Engineer: The target is a lophotrochozoan cAMP-dependent protein kinase type II-alpha regulatory subunit, possibly just one domain of it.

Target sequence: MPSAPPGPKSISKELIKSAILDNDFMKNLDIGQIREIVDCMHPVENPKDSTIIKEGDVGSLVYVMEEGKVQVTKDGQLLTHMGPGKVFGELAILYNCTRTASVKGE

Starting binder, a 69-residue minibinder: SPAPVYAIPAAEARRKFIEALGLEGFLRKAYDYLKEKIEKGEKISIPGLVPYKEVYRRVMAAIEELRRQ

Predicted complex (target, then binder):
Amino acid sequence: MPSAPPGPKSISKELIKSAILDNDFMKNLDIGQIREIVDCMHPVENPKDSTIIKEGDVGSLVYVMEEGKVQVTKDGQLLTHMGPGKVFGELAILYNCTRTASVKGE
Amino acid sequence: SPAPVYAIPAAEARRKFIEALGLEGFLRKAYDYLKEKIEKGEKISIPGLVPYKEVYRRVMAAIEELRRQ
């Protein structure tokens, strides 16, 4: 039987939705708005060791990481790691300010 | 291989929050969220990558401005 190939984002959409619902700020949207956000998100290439967010930049994007791990550094010092299923950069929703740390793919 | 990361413009997400909650409701939720983080002693949002106190001050100013109208 012919079927449409699954979109590259179908599994990703469920992970993004779950990350939003687990975020104490973003979970306040209703499900229709959450679905709209998920549908508007676009993939960003992040090669190993590349910088996703650079300290000092004005942040205008909100991110969700599907897989892998990132390191968070400030002034060259490791602060922590983050795994998949988390929203990051979400405070740009409230206010555009400079990023206080860098996020780099591992 | 590239890590799969997805992004949305913060302004677009903000519009959806305001559409869902109204401007005052959006600001109140932001205020409550930031107050809770500050009361727990958190200084910066590692996931959000910004200082909580700076954003809190700006949200408080916005609420005050809204209430003067």

Where does it sit?

Analyst: The binder's strand pairs with the target backbone around H42 and V64. Its helices cover a largely hydrophobic patch including target F25, L29, I93 and L94, and a loop reaches target T100. All structures and outcomes here are computed, with no experimental measurement behind them.

Engineer: Binder V55, in the third helix, touches target L94. V55F: keep or toss, binding-wise?

Analyst: Either; predicted binding is about the same, so V55 stays. The ring also reaches target L91, Y95 and C97, but binder F26 and L34 lose contacts, which may cancel the gain.

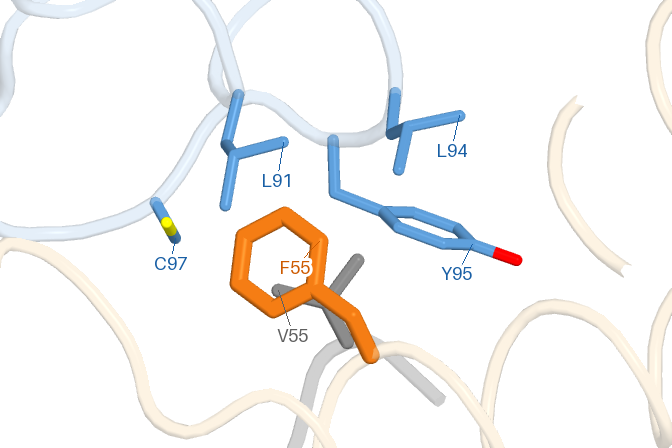
V55F beside target L91, L94, Y95 and C97, with the old side chain gray, the new one orange and target residues blue. The close-ups each come from a single predicted structure, whose polar contacts are dashed; a bond that most other predictions lack is treated as absent in the text.

Engineer: Binder P51, in the loop, rests against target T100. Does P51D improve recognition of the target?

Analyst: Yes, predicted recognition improves greatly, and this becomes the working design. D51 only grazes T100, so its own contacts don't explain the gain. Removing proline may let the binder settle differently: its A13 and F17 now reach target I37.

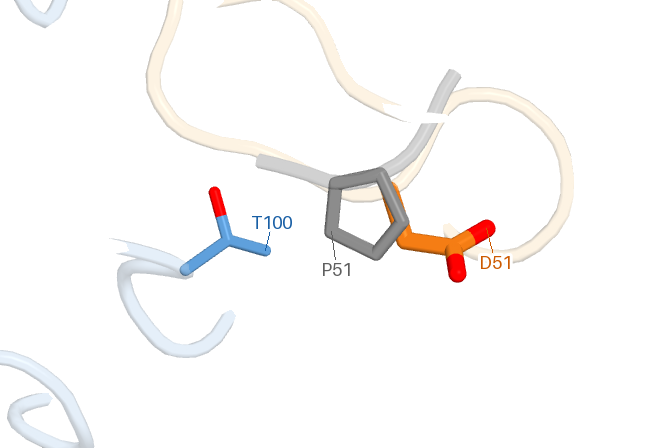
P51D beside target T100.

Engineer: Next come P9Y, A13L, K16S and Y33L together. On the target, P9 touches L61, A13 touches I37 and I93, K16 forms a salt bridge with E36, and Y33 meets D24, F25 and L91. Do they reduce affinity?

Analyst: Yes, predicted affinity falls, and they are dropped. Y9 still touches target L61 and L13 adds M26 and V62, but S16 loses the salt bridge and L33 keeps only F25. Those losses may outweigh the additions, though no replacement is isolated.

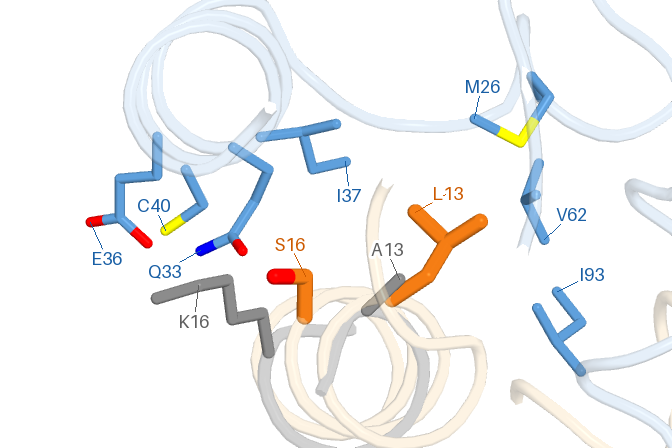
A13L and K16S near target M26, E36, I37, V62 and I93.

Engineer: Binder R14 hydrogen-bonds to the backbone of target A92 and I93, F17 nestles among target M26, L29, I37 and I93, I44 touches target T100, and R58 bonds with target Y95. How would you classify R14L, F17L, I44T and R58M combined?

Analyst: Strongly affinity-reducing in the prediction, so the set is discarded. L14 and M58 lose the hydrogen bonds, L17 reaches less of the patch, and T44 has no steady contact. Any of these could contribute.

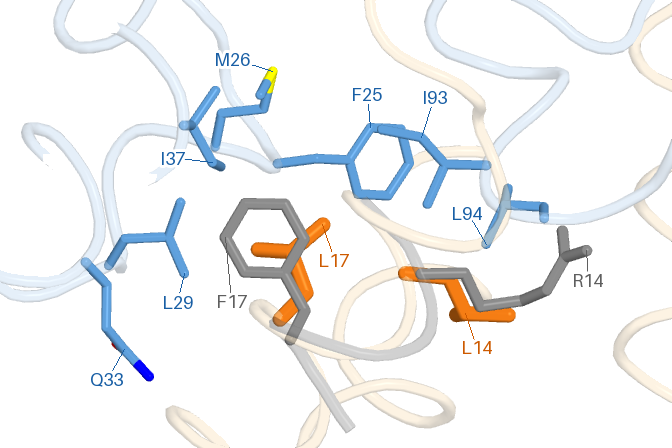
F17L and R14L near target F25, M26, L29, I37 and I93.

Engineer: Binder P2 grazes target N46, Y6 lies among target I16, M41 and P43 while hydrogen-bonding to E66, P9 touches target L61, and K37 pairs with target D24. P2L, Y6F, P9L and K37L: keep or toss?

Analyst: Toss; predicted binding is far worse. F6 occupies the same pocket but lacks the hydroxyl for E66, and L37 gives up the salt bridge. L2 and L9 add little. The lost polar contacts are plausible causes, though inseparable here.

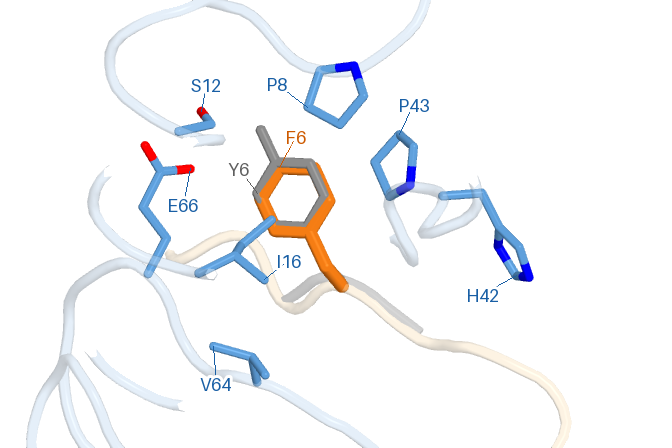
Y6F among target S12, I16, H42, P43 and E66.

Engineer: Binder I46, in the loop, only brushes target V72, L79 and T80. Does I46P improve recognition?

Analyst: No, modelled recognition worsens, and I46 stays. P46 makes similarly faint contacts, so the cause may be indirect, with proline restricting the loop's backbone.

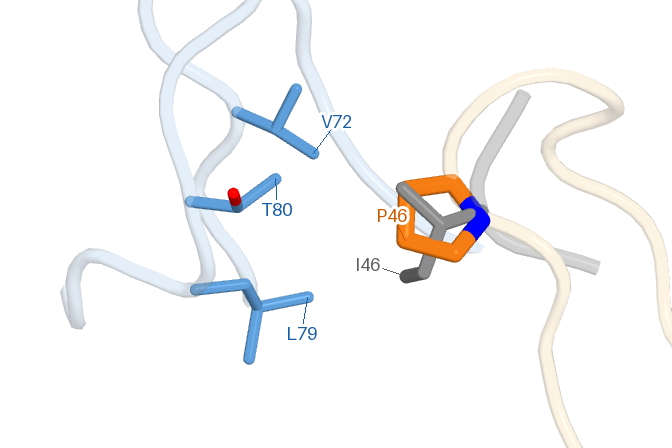
I46P near target V72, L79 and T80.

Engineer: Binder A20, in the first helix, touches target D30 and Q33. Does A20R reduce affinity?

Analyst: No, predicted affinity seems steady, and the working design is unchanged. R20 keeps both contacts and adds a salt bridge to D30. Competition from water may leave that charge pair worth little.

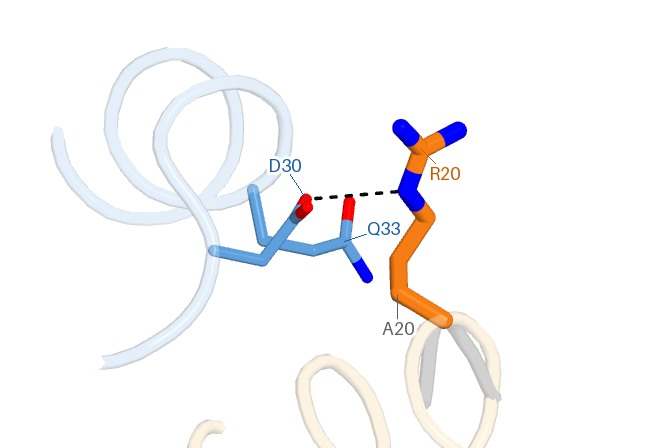
A20R beside target D30 and Q33.

Engineer: Binder I44, in the loop, touches target T100. Is I44D affinity-enhancing, affinity-reducing or neutral?

Analyst: Affinity-reducing, as computed, so it is dropped. D44 loses T100 and lies near target D24. Repulsion between the acids and the loss of a hydrophobic side chain could both matter.

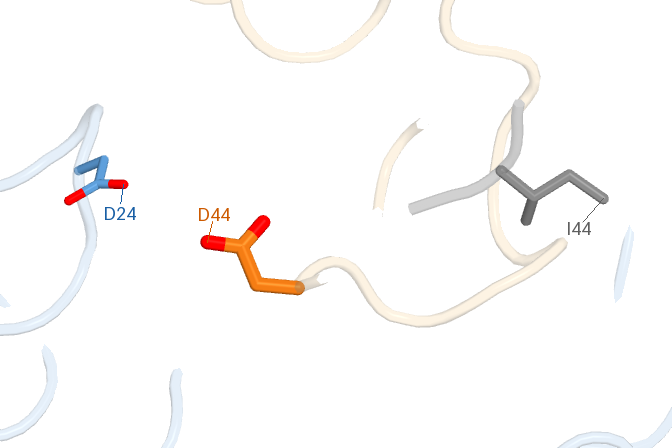
I44D near target D24, with the old binder laid onto the new pose.

Engineer: Binder P4, at the start of the strand, has only faint contact with target V44 and E66. P4S: keep or toss?

Analyst: Either; predicted binding hardly moves, so P4 stays. Unlike proline, serine has a backbone NH to donate, and S4 hydrogen-bonds with target E66 and E67. However, binder R58 loses its bond to target Y95, perhaps offsetting that.

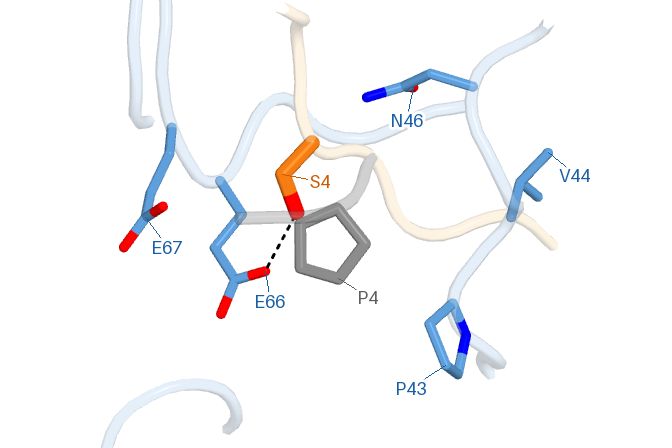
P4S near target V44, E66 and E67.

Engineer: Binder E54, in the third helix, leans against target C97. Does E54G improve recognition?

Analyst: No, predicted recognition is much poorer, and E54 stays. G54 makes no lasting contact. Glycine also tends to destabilize helices, which may account for so large an effect.

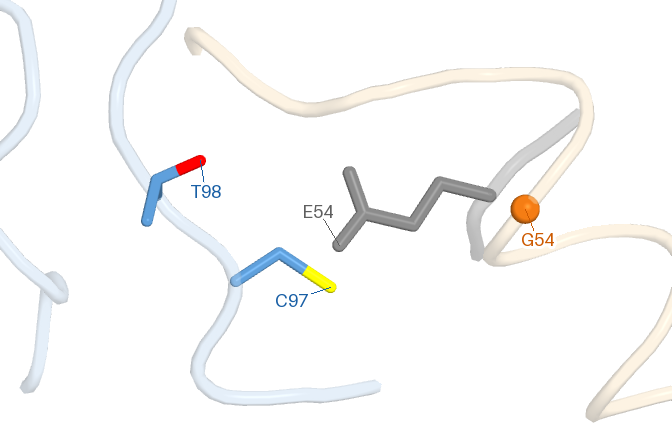
E54G near target C97 and T98.

Engineer: Now V5A, A10G, K16S and L49Q. On the target, V5 touches N46 and Y63, A10 touches A92, and K16 pairs with E36. Binder L49 meets target I53 and V103 while its backbone bonds to T100. Does this set reduce affinity?

Analyst: Yes, predicted affinity drops sharply, and the set is discarded. A5 and G10 keep their backbone bonds but lose those side-chain contacts, and S16 loses the salt bridge. Q49 trades its contacts for target L91, suggesting that a polar side chain suits the hydrophobic spot poorly, though the blame may be shared.

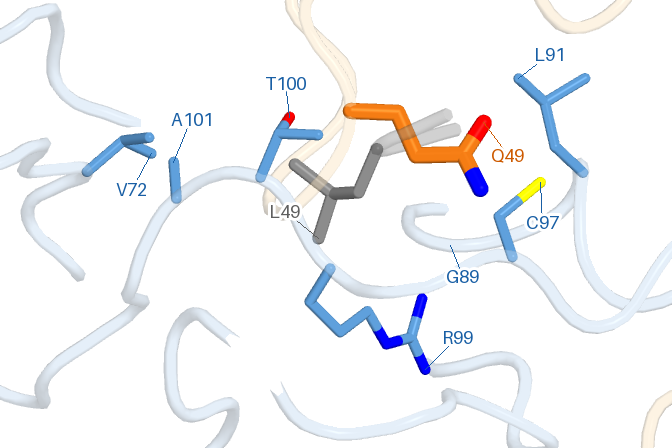
L49Q near target L91, T100 and A101.

Engineer: Binder A7 bonds with target H42 and touches Y63, R14 bonds to the target backbone, F17 fills the patch around target I93, and A30 touches target L94. How do you classify A7E, R14Q, F17L and A30V together?

Analyst: Predicted to be strongly affinity-reducing, and not carried forward. No reliable bound arrangement emerges, so there are no new contacts to interpret. R14 and F17 are also replaced in an earlier weak design, which is only suggestive.

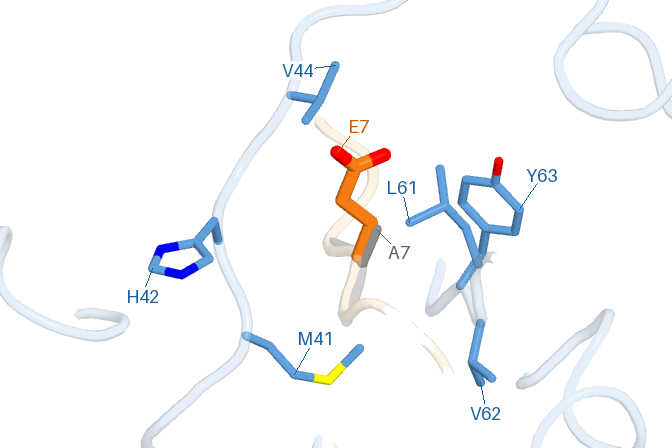
A7E near target H42, V44, L61 and Y63.

Engineer: Binder A7 sits at target H42 and Y63, F17 in the hydrophobic patch, A20 by target D30 and Q33, and L49 at target I53 and T100. A7W, F17Y, A20D and L49Y: keep or toss?

Analyst: Toss; computed binding is much worse. W7 spreads onto target V44 and L61. Y17 hydrogen-bonds to the backbone of target F25 and M26, and D20 to that of D30. But Y17 no longer reaches target I37, and Y49 has no stable contact. The new bonds apparently cannot compensate, though no single cause is established.

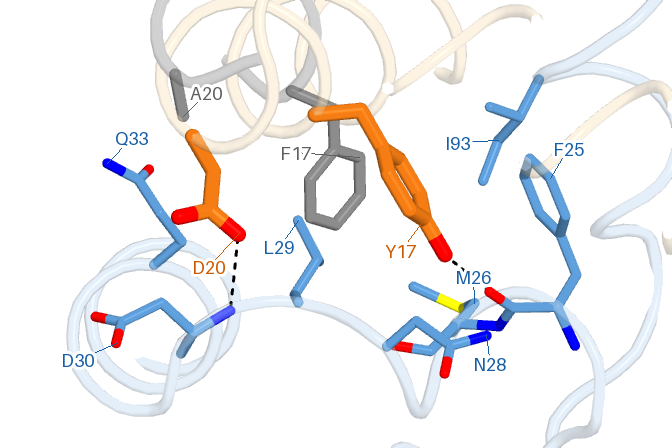
F17Y and A20D near target F25, M26, D30 and Q33.

Engineer: Next are P4S, A20R, F26L and K43V. Binder P4 grazes target V44 and E66, A20 touches target D30 and Q33, F26 touches target I93 and L94, and K43 has no steady partner. Does recognition improve?

Analyst: Yes, predicted recognition improves, and all four enter the working design. S4 bonds with target E66 and E67, R20 keeps its neighbours without a salt bridge, L26 touches target L29 and L94, and V43 stays clear of the target. P4S and A20R are each neutral alone, so the gain may come from the other two or from the combination.

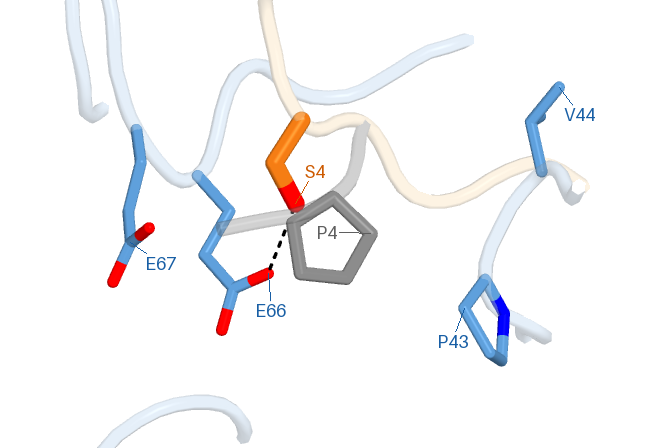
P4S near target P43, V44, E66 and E67.

Engineer: On the target, binder A7 meets H42 and Y63, A13 touches I93, K16 now lies along E36, I37 and C40, and G48 skims the stretch around E90. Do A7S, A13K, K16P and G48S reduce affinity?

Analyst: Yes, expected affinity falls steeply, and they are dropped. S7 keeps its backbone bond and S48 gains a hydrogen bond to target E90, but K13 and P16 lose steady contact. A charge facing a hydrophobic patch and a proline inside a helix are both plausible causes.

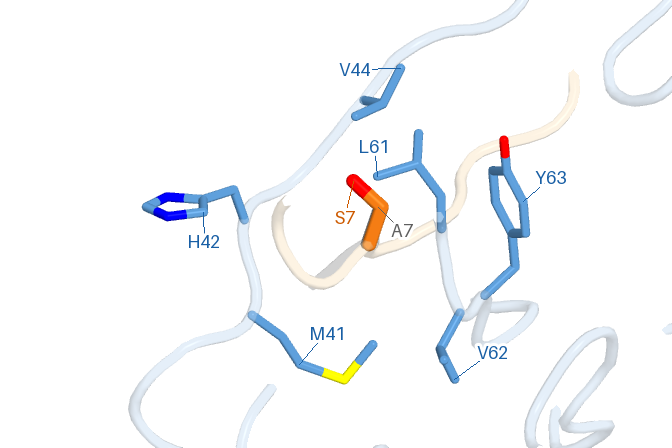
A7S near target H42, L61 and Y63.

Engineer: In this working design, binder I46 just brushes target L79 and T80. How do you classify I46P here?

Analyst: Affinity-reducing again in the prediction, so I46 remains. P46 sits more firmly against T80, yet binder V5, E12 and K16 lose contacts elsewhere. The same outcome in both backgrounds supports the idea that proline distorts this loop.

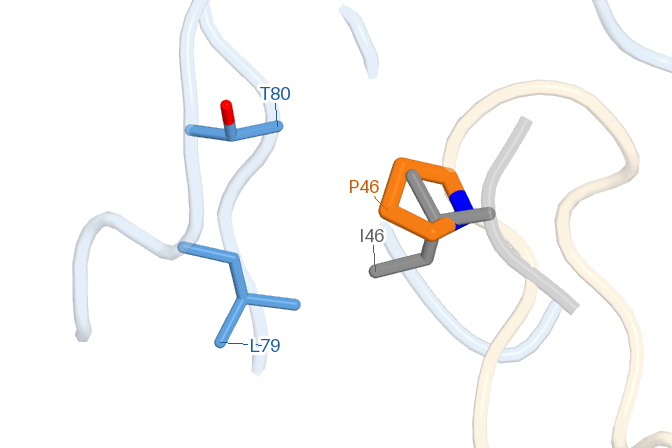
I46P beside target L79 and T80.

Engineer: Binder E19, in the first helix, lies close to the like-charged target E36. E19K: keep or toss?

Analyst: Either; predicted binding is essentially unaffected, and E19 stays. K19 removes the like-charge pairing but finds no steady partner, suggesting that the repulsion costs little.

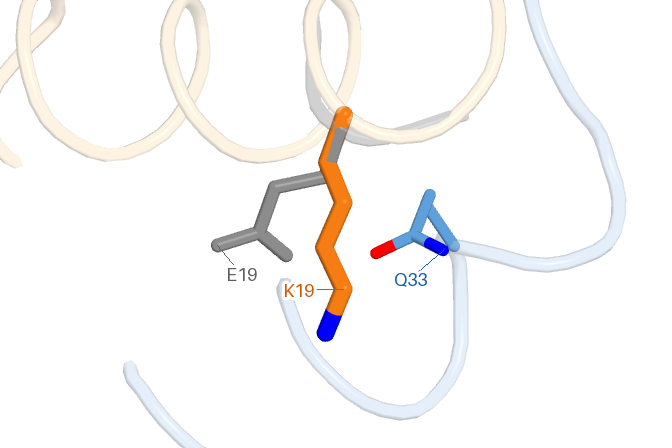
E19K near target Q33.

Engineer: Which design is best overall?

Analyst: The one carrying P51D plus P4S, A20R, F26L and K43V, predicted to bind far better than the starting binder.

Final sequence: SPASVYAIPAAEARRKFIERLGLEGLLRKAYDYLKEKIEKGEVISIPGLVDYKEVYRRVMAAIEELRRQ

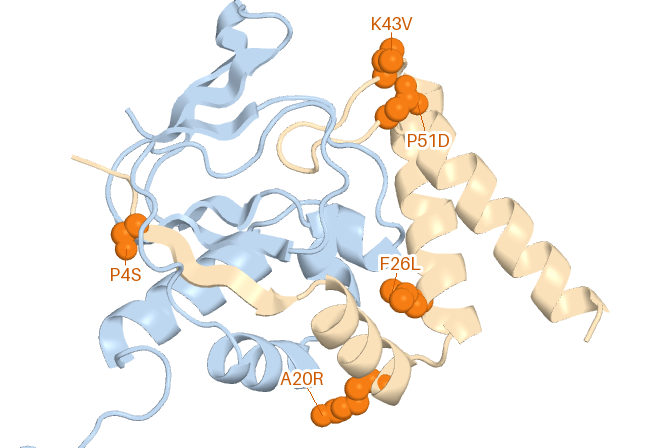
The whole final complex, with the target pale blue, the binder pale orange and side chains that differ from the start as orange spheres.

Engineer: What does this target want from a binder?

Analyst: The predictions favor a strand, binder positions 4 to 8, pairing with the target backbone, with Y6 in the pocket by target I16 and M41. They favor hydrophobic side chains toward the target's L29, I93 and L94 patch, notably F17 with a small A13 nearby, and L49 against target I53. Around these, binder R14 and R58 supply hydrogen bonds to the target backbone, and K37 pairs with target D24. Most of these preferences come from grouped replacements, so they remain tentative.

Single replacements give firmer guidance. In the binder, the predictions favor aspartate over proline at 51, and argue against aspartate at 44, proline at 46 and glycine at 54. Extra bulk at 55 or a positive charge at 19 or 20 brings no predicted gain on its own.